Substitutions in a minibinder against an ascorbate-specific EIIA protein

The target is the EIIA component of the ascorbate-specific phosphotransferase system from Bacilli. Its site combines a largely hydrophobic stretch of helix and loop with charged edges, and our 65-residue binder covers it with two helices.

Target sequence: MLREQLQGNCQFLPMAETWQQAIETAAQPLLQKGIIQPSYIQAMIQNVIDNGNYIIILPKIAMPHARPELGSNGVGISFMKLEQPVLFPKEEPVEQFFVLASDSPDGHLELMADLAEILSDVDLYEMLLNIQTEEALLALVEE

Starting binder: MKKMTREERKIFKARVVKGLYNIFYIDNKDDDYKDSPSDETLEKQYKVLKNLAKKNGIDIDEFIQ

This is the structural model for those sequences.
């Protein structure tokens, strides 16, 4: 499921100016495919403002998402890696973004579960931090 | 290169399970509406957490307290 959903939705960029811009840029594949609306991106940013850095599941890795009724029309995931980490509130560095979208309150749970399982293996987490291409990411998540 | 000990790997796995638990906690606490999440949604979230914890040898109750 992760492989199919991530194909064509990956970006590798040198940097972002702000954590807000990073979330906006990471979400672009989903926006361009019509899976989300611009309001969903703003909702993800607002969630961090309102609730702090809860989307940072591990050092350097965030899982931005918001409620479906705030602008999601389907289920999807996108990935972005920054060569230079961007700082979230309280100076927390993030360099990898898995943006999740769902058209129901629980439609993204399988994607979250699959991703969390990969991240719980420290060897895979370390490999993930070093990937440089979509092909490498897809190979890692297929394991 | 130094490898993590078994205990360090367990701490890492627990961190991921706790991170997902916290994400669900915040998602469910969002007060933009007056309604709680449905029982079906809560059950699915719990099952995801329990399955992840089981696969990693983690007892959810050890760190939710």
């Amino acid at each position: 499921m992760l492989r199919e959903q991530l194909q064509g939705n990956c970006q590798f960029l040198p940097m972002a100016e702000t954590w807000q811009q990073a979330i906006e840029t990471a979400a672009q594949p989903l926006l361009q495919k019509g899976i989300i609306q611009p309001s969903y991106i703003q909702a993800m940013i607002q969630n961090v403002i309102d609730n702090g850095n809860y989307i940072i599941i591990l050092p350097k890795i965030a899982m931005p998402h918001a409620r479906p009724e705030l602008g999601s029309n389907g289920v999807g995931i996108s990935f972005m890696k920054l060569e230079q980490p961007v700082l979230f509130p309280k100076e927390e560095p993030v360099e990898q973004f898995f943006v999740l979208a769902s058209d129901s309150p629980d439609g993204h749970l399988e994607l979250m579960a699959d991703l969390a399982e990969i991240l719980s293996d420290v060897d895979l987490y370390e490999m993930l931090l070093n990937i440089q291409t979509e092909e490498a990411l897809l190979a890692l998540v297929e394991e | 290169m130094k490898k993590m000990t078994r205990e360090e790997r367990k701490i890492f796995k627990a961190r991921v399970v706790k991170g997902l638990y916290n994400i669900f906690y915040i998602d469910n606490k969002d007060d933009d509406y007056k309604d709680s999440p449905s029982d079906e949604t809560l059950e699915k979230q719990y099952k995801v957490l329990k399955n992840l914890a089981k696969k990693n040898g983690i007892d959810i109750d050890e760190f939710i307290q």

Binder helix 1 runs from target Val122 past Leu58 to His65, while helix 2 follows the target from Asp106 to Ser120. The structures are computed rather than measured, so read every effect on binding as a prediction. All substitutions are in the binder.

1. Met4→Gln, Phe12→Leu, Arg15→Lys and Phe24→Trp change residues touching target Val122, Tyr125, Pro59 and Leu109, respectively. Of the two designs, the start is predicted to bind far better. Gln4 leaves the target, Lys15 misses target Pro59, and Trp24 only grazes target Leu109, so thinner packing probably explains the loss.

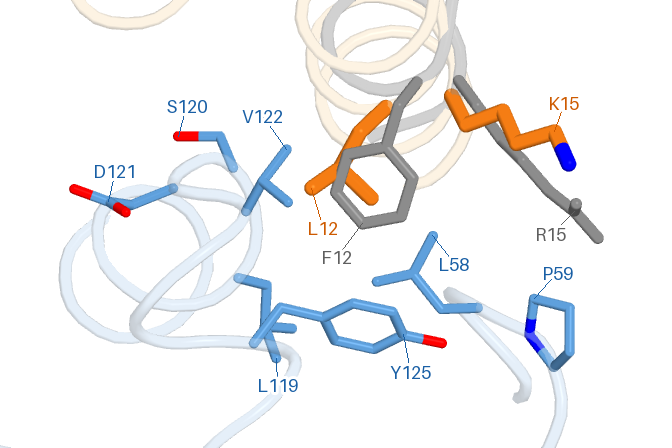
Phe12→Leu and Arg15→Lys near target Leu58, Pro59 and Tyr125, with old side chains gray, new ones orange and target residues blue. Only one of the repeated predictions is pictured each time, with dashes for its possible hydrogen bonds; the discussion ignores those that don't recur across predictions.

2. Ile26→Phe, Asp27→Leu and Val48→Ala alter contacts with target Tyr54, His65 and Ala113, respectively. Their computed effect is to reduce binding. Leu27 reaches target Met112 but cannot hydrogen-bond to His65, and Ala48 hardly meets the target; either loss could be responsible.

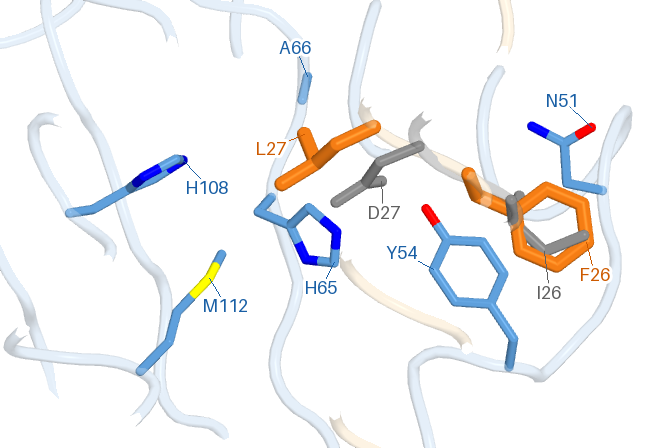
Asp27→Leu and Ile26→Phe beside target Asn51, Tyr54 and His65.

3. Arg15→His, Leu20→Lys and Phe24→Met replace residues lying against target Pro59, brushing Met112 and touching Leu109, respectively. By the model's reckoning, this is a far weaker binder. It has no reliable placement, so contacts cannot explain the result, though lysine facing a hydrophobic patch is plausibly costly.

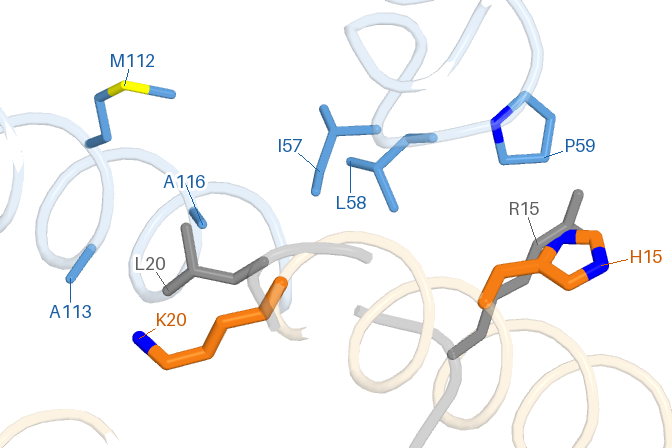
Arg15→His and Leu20→Lys with target Ile57, Leu58, Pro59 and Met112.

4. Arg15→Val, Asp30→Glu and Leu52→Phe change residues resting on target Leu58 and Pro59, skimming Arg67, and covering Ala116 and Glu117. The variant should bind far less tightly than the running best. Val15 scarcely reaches the target. Phe52 keeps its partners, but binder Val48 and Lys55 lose packing, perhaps because the ring displaces helix 2.

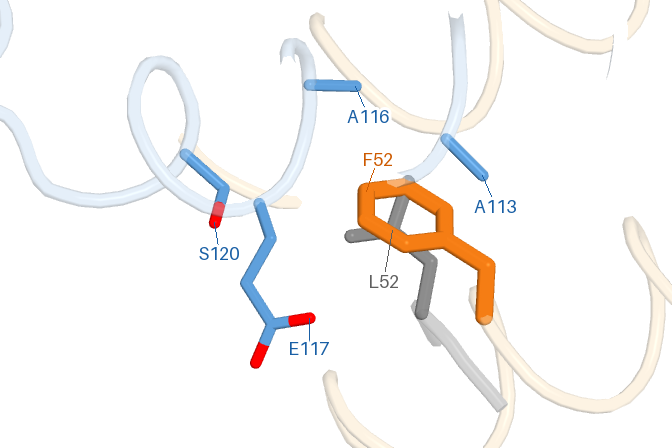
Leu52→Phe beside target Ala116 and Glu117.

5. Asn22→Met and Ile26→Leu sit by target Tyr54, Tyr33→Asp replaces a contact with target Arg67, and Lys55→Tyr replaces a salt-bridge partner of target Glu117. Engagement likely fades sharply. No dependable complex emerges, leaving the cause unresolved.

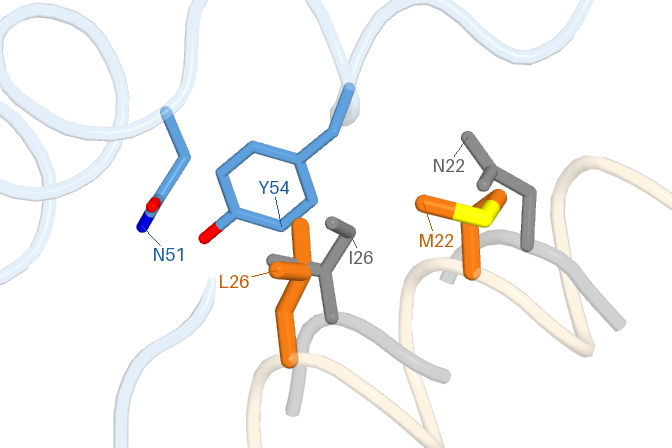
Ile26→Leu and Asn22→Met with target Asn51 and Tyr54.

6. Phe12→Met changes the ring between target Leu58 and Tyr125, Lys44→Met the salt bridge to target Asp106, and Leu52→Tyr the cover over target Ala116. Versus the running best, predicted binding is far worse. The salt bridge disappears, Met12 loses target Ser120 and Tyr52 loses target Ala116; all may contribute.

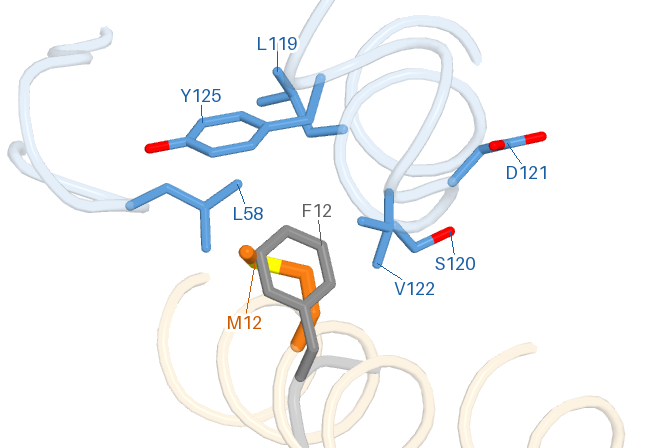
Phe12→Met among target Leu58, Ser120, Val122 and Tyr125.

7. Arg9→Glu, Leu20→Ile and Val48→Ile alter a salt bridge to target Asp123, a glancing contact near Met112, and packing against Ala113. Neither design is the clearly better predicted binder, so the start stays. Ile20 settles against target Ile57, Met112 and Ala116, and Ile48 adds target Leu109, perhaps offsetting the lost salt bridge.

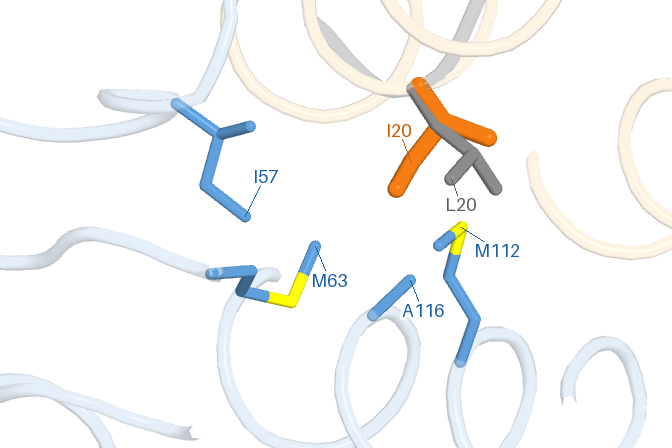
Leu20→Ile facing target Ile57, Met112 and Ala116.

8. Asp27→Gln, Lys44→Arg and Asn56→His exchange the polar partners of target His65, Asp106 and Ser120. The modeled effect is a large reduction in binding. Arg44 retains the salt bridge, but Gln27 and His56 touch their partners without hydrogen bonds, a plausible source of the loss.

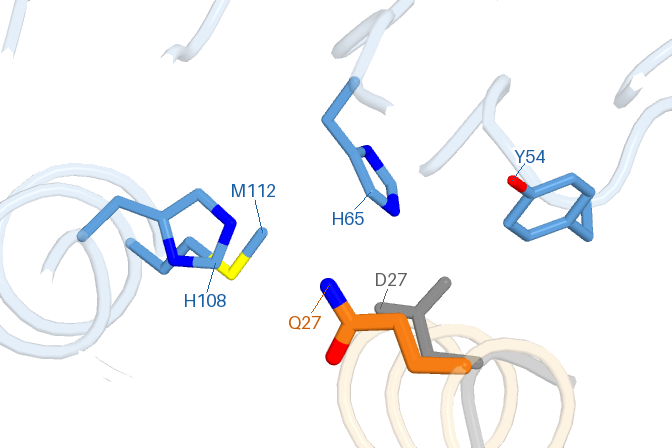
Asp27→Gln near target His65 and His108.

9. Phe24→Glu, Asp30→Met, Lys44→Phe and Leu52→Trp change residues beside target Leu109, Arg67, Asp106 and Ala116, respectively. The model reckons this a far weaker binder. Trp52 gains a hydrogen bond to target Glu117, but losing the bridge to target Asp106 and setting a carboxylate against target Leu109 probably outweigh it.

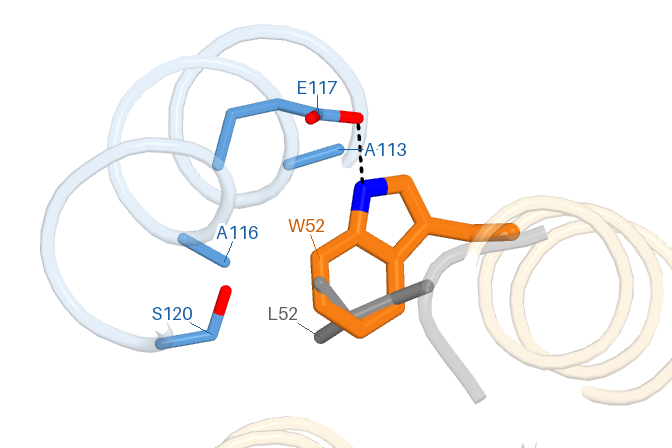
Leu52→Trp beside target Ala116, Glu117 and Ser120.

10. Arg9→His, Val16→Met, Asp27→Thr and Asn56→Tyr replace partners of target Asp123, Leu119, His65 and Ser120, respectively. The variant should bind much less tightly. Met16 adds target Ile57, but the salt bridge to target Asp123 and hydrogen bond to target His65 vanish, which may matter more.

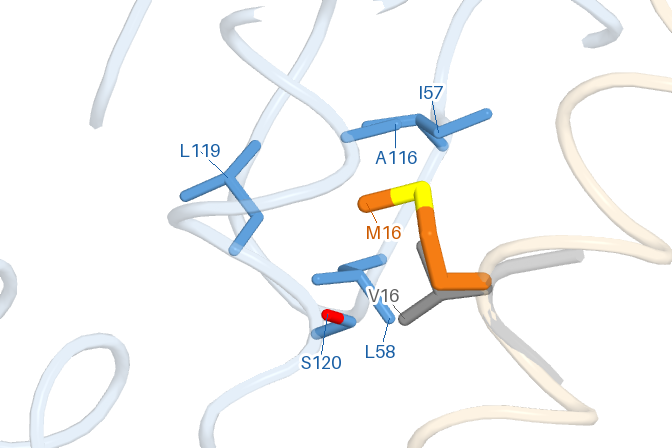
Val16→Met among target Ile57, Leu58 and Leu119.

11. Phe12→Tyr, Gly19→Val, Ile23→Thr and Asp27→Val run along helix 1, where the old residues adjoin target Tyr125, Ile57, Tyr54 and His65. Engagement likely falls steeply. With no trustworthy arrangement to inspect, crowding where the glycine sat is only a guess.

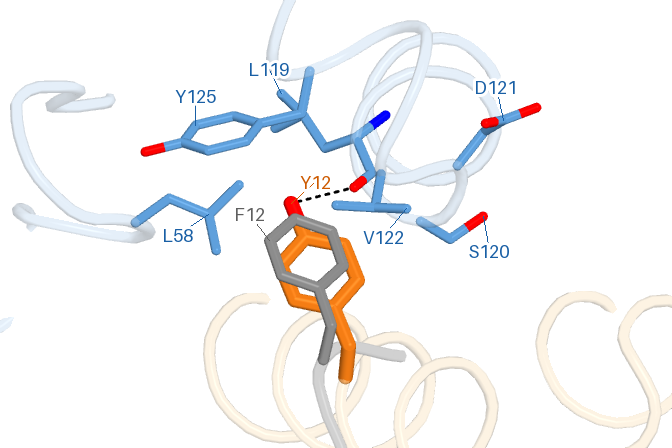
Phe12→Tyr with target Leu58, Val122 and Tyr125.

12. Val16→Tyr, Phe24→Tyr, Ile26→Leu and Lys44→His alter contacts with target Ala116, Leu109, Tyr54 and Asp106, respectively. Versus the running best, this is expected to bind far worse. The model cannot place it convincingly; tyrosine may be too large at binder position 16, but no contacts confirm that.

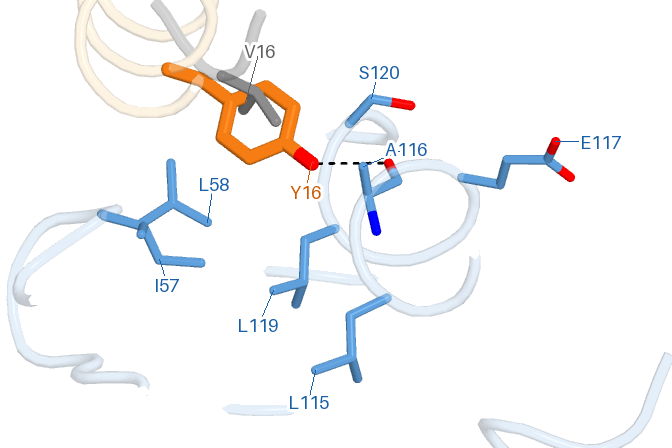
Val16→Tyr with target Leu58, Ala116 and Leu119.

13. Met4→Tyr replaces a contact with target Val122, Lys13→Ala shortens a residue grazing target Ser120, and Asp31→Ala changes one without a steady partner. Of the two designs, the variant is the better predicted binder and becomes the running best, carrying all three substitutions forward. Tyr4 keeps target Val122 and hydrogen-bonds to Glu126, although binder Asn56 loses its hydrogen bond. A ring with a polar tip seems to suit this edge, but its contribution is not isolated.

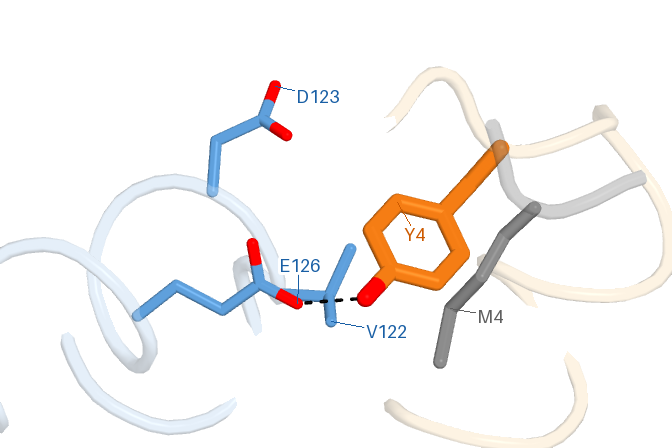
Met4→Tyr beside target Val122, Asp123 and Glu126.

14. Phe12→His changes the ring between target Leu58 and Tyr125, Tyr33→Gly a now disengaged loop residue, Val48→Ile a contact with target Ala113, and Asn56→His a faint touch on target Ser120. By the model's reckoning the variant is stronger, and all four substitutions enter the running best. His12 retains most of the packing and hydrogen-bonds to the backbone of target Leu119. Ile48 adds target Leu109, and His56 hydrogen-bonds to target Ser120. Any could help; His56 lacked that bond in step 8, so context appears to matter.

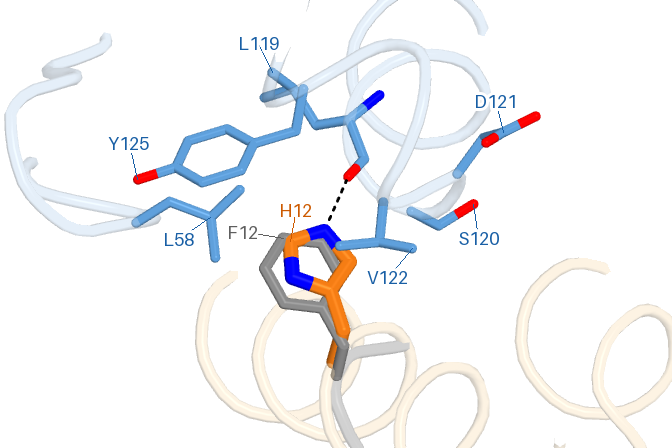
Phe12→His among target Leu58, Leu119 and Tyr125.

15. Val16→Leu enlarges a residue nestled among target Leu58, Ala116, Leu119 and Ser120, while Ala31→Gly, Ser36→Pro and Lys54→Glu change residues with little or no target contact. The variant should bind about as well as the running best, which stays. Leu16 adds target Ile57 without evident net benefit.

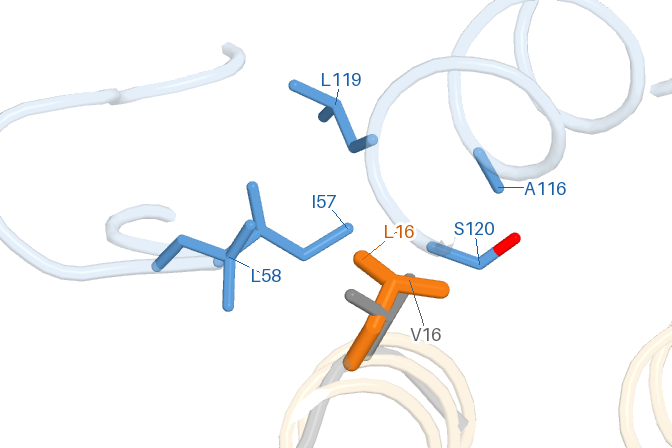
Val16→Leu near target Ile57, Leu58 and Ala116.

16. Val16→Ala shrinks that same residue, alongside Tyr21→Ala and Asn28→Asp, which replace residues without steady partners. Engagement likely remains steady, and the running best stands. Ala16 loses target Ala116 and Leu119, while binder Thr41 gains a possibly compensating hydrogen bond to target Asp106.

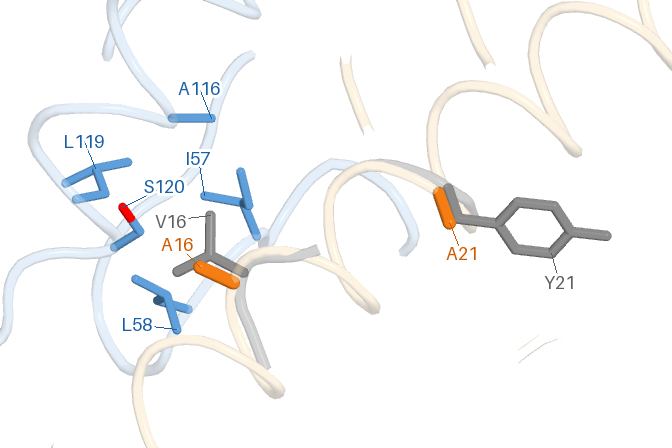
Val16→Ala and Tyr21→Ala, with target Leu58, Ala116 and Ser120.

The overall best is the step 14 design, predicted to bind far better than the start through a confidently modeled interface. It carries Met4→Tyr, Phe12→His, Lys13→Ala, Asp31→Ala, Tyr33→Gly, Val48→Ile and Asn56→His.

Final binder: MKKYTREERKIHAARVVKGLYNIFYIDNKDADGKDSPSDETLEKQYKILKNLAKKHGIDIDEFIQ

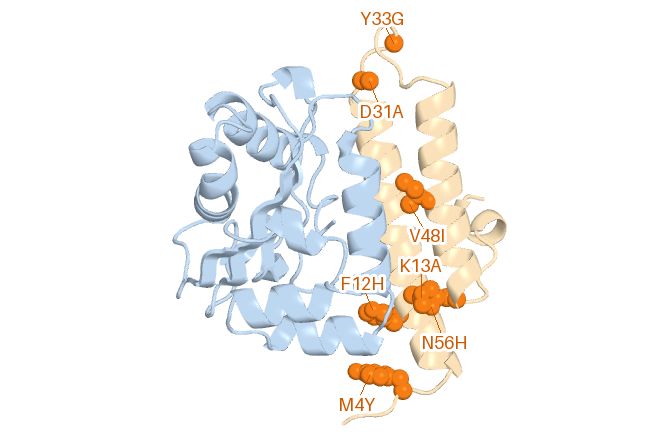
The final complex, with the target pale blue, the binder pale orange and side chains that differ from the start as orange spheres.

The predictions favor modest hydrophobic side chains in the middle: binder Val16 against target Leu58 and Leu119, Ile23 against target Ile57 and Met112, Ile48 against target Leu109 and Ala113, and Leu52 over target Ala116. Binder position 16 appears to tolerate alanine or leucine. Around these, they favor rings that both pack and hydrogen-bond: binder Tyr4, His12 and His56 reach target Glu126, the Leu119 backbone and Ser120, respectively.

They also favor keeping binder Arg15 along target Pro59, Phe24 on target Leu109, Ile26 on target Tyr54 and Asp27 bonded to target His65. Binder Arg9, Lys44 and Lys55 supply positive charges for target Asp123, Asp106 and Glu117, though one variant loses the first bridge at no net cost. Designs with aromatics at binder position 52, or replacements for Arg15, Phe24, Ile26, Asp27 or Lys44, are consistently predicted to bind worse. Those are the changes to avoid, bearing in mind that none is tested alone.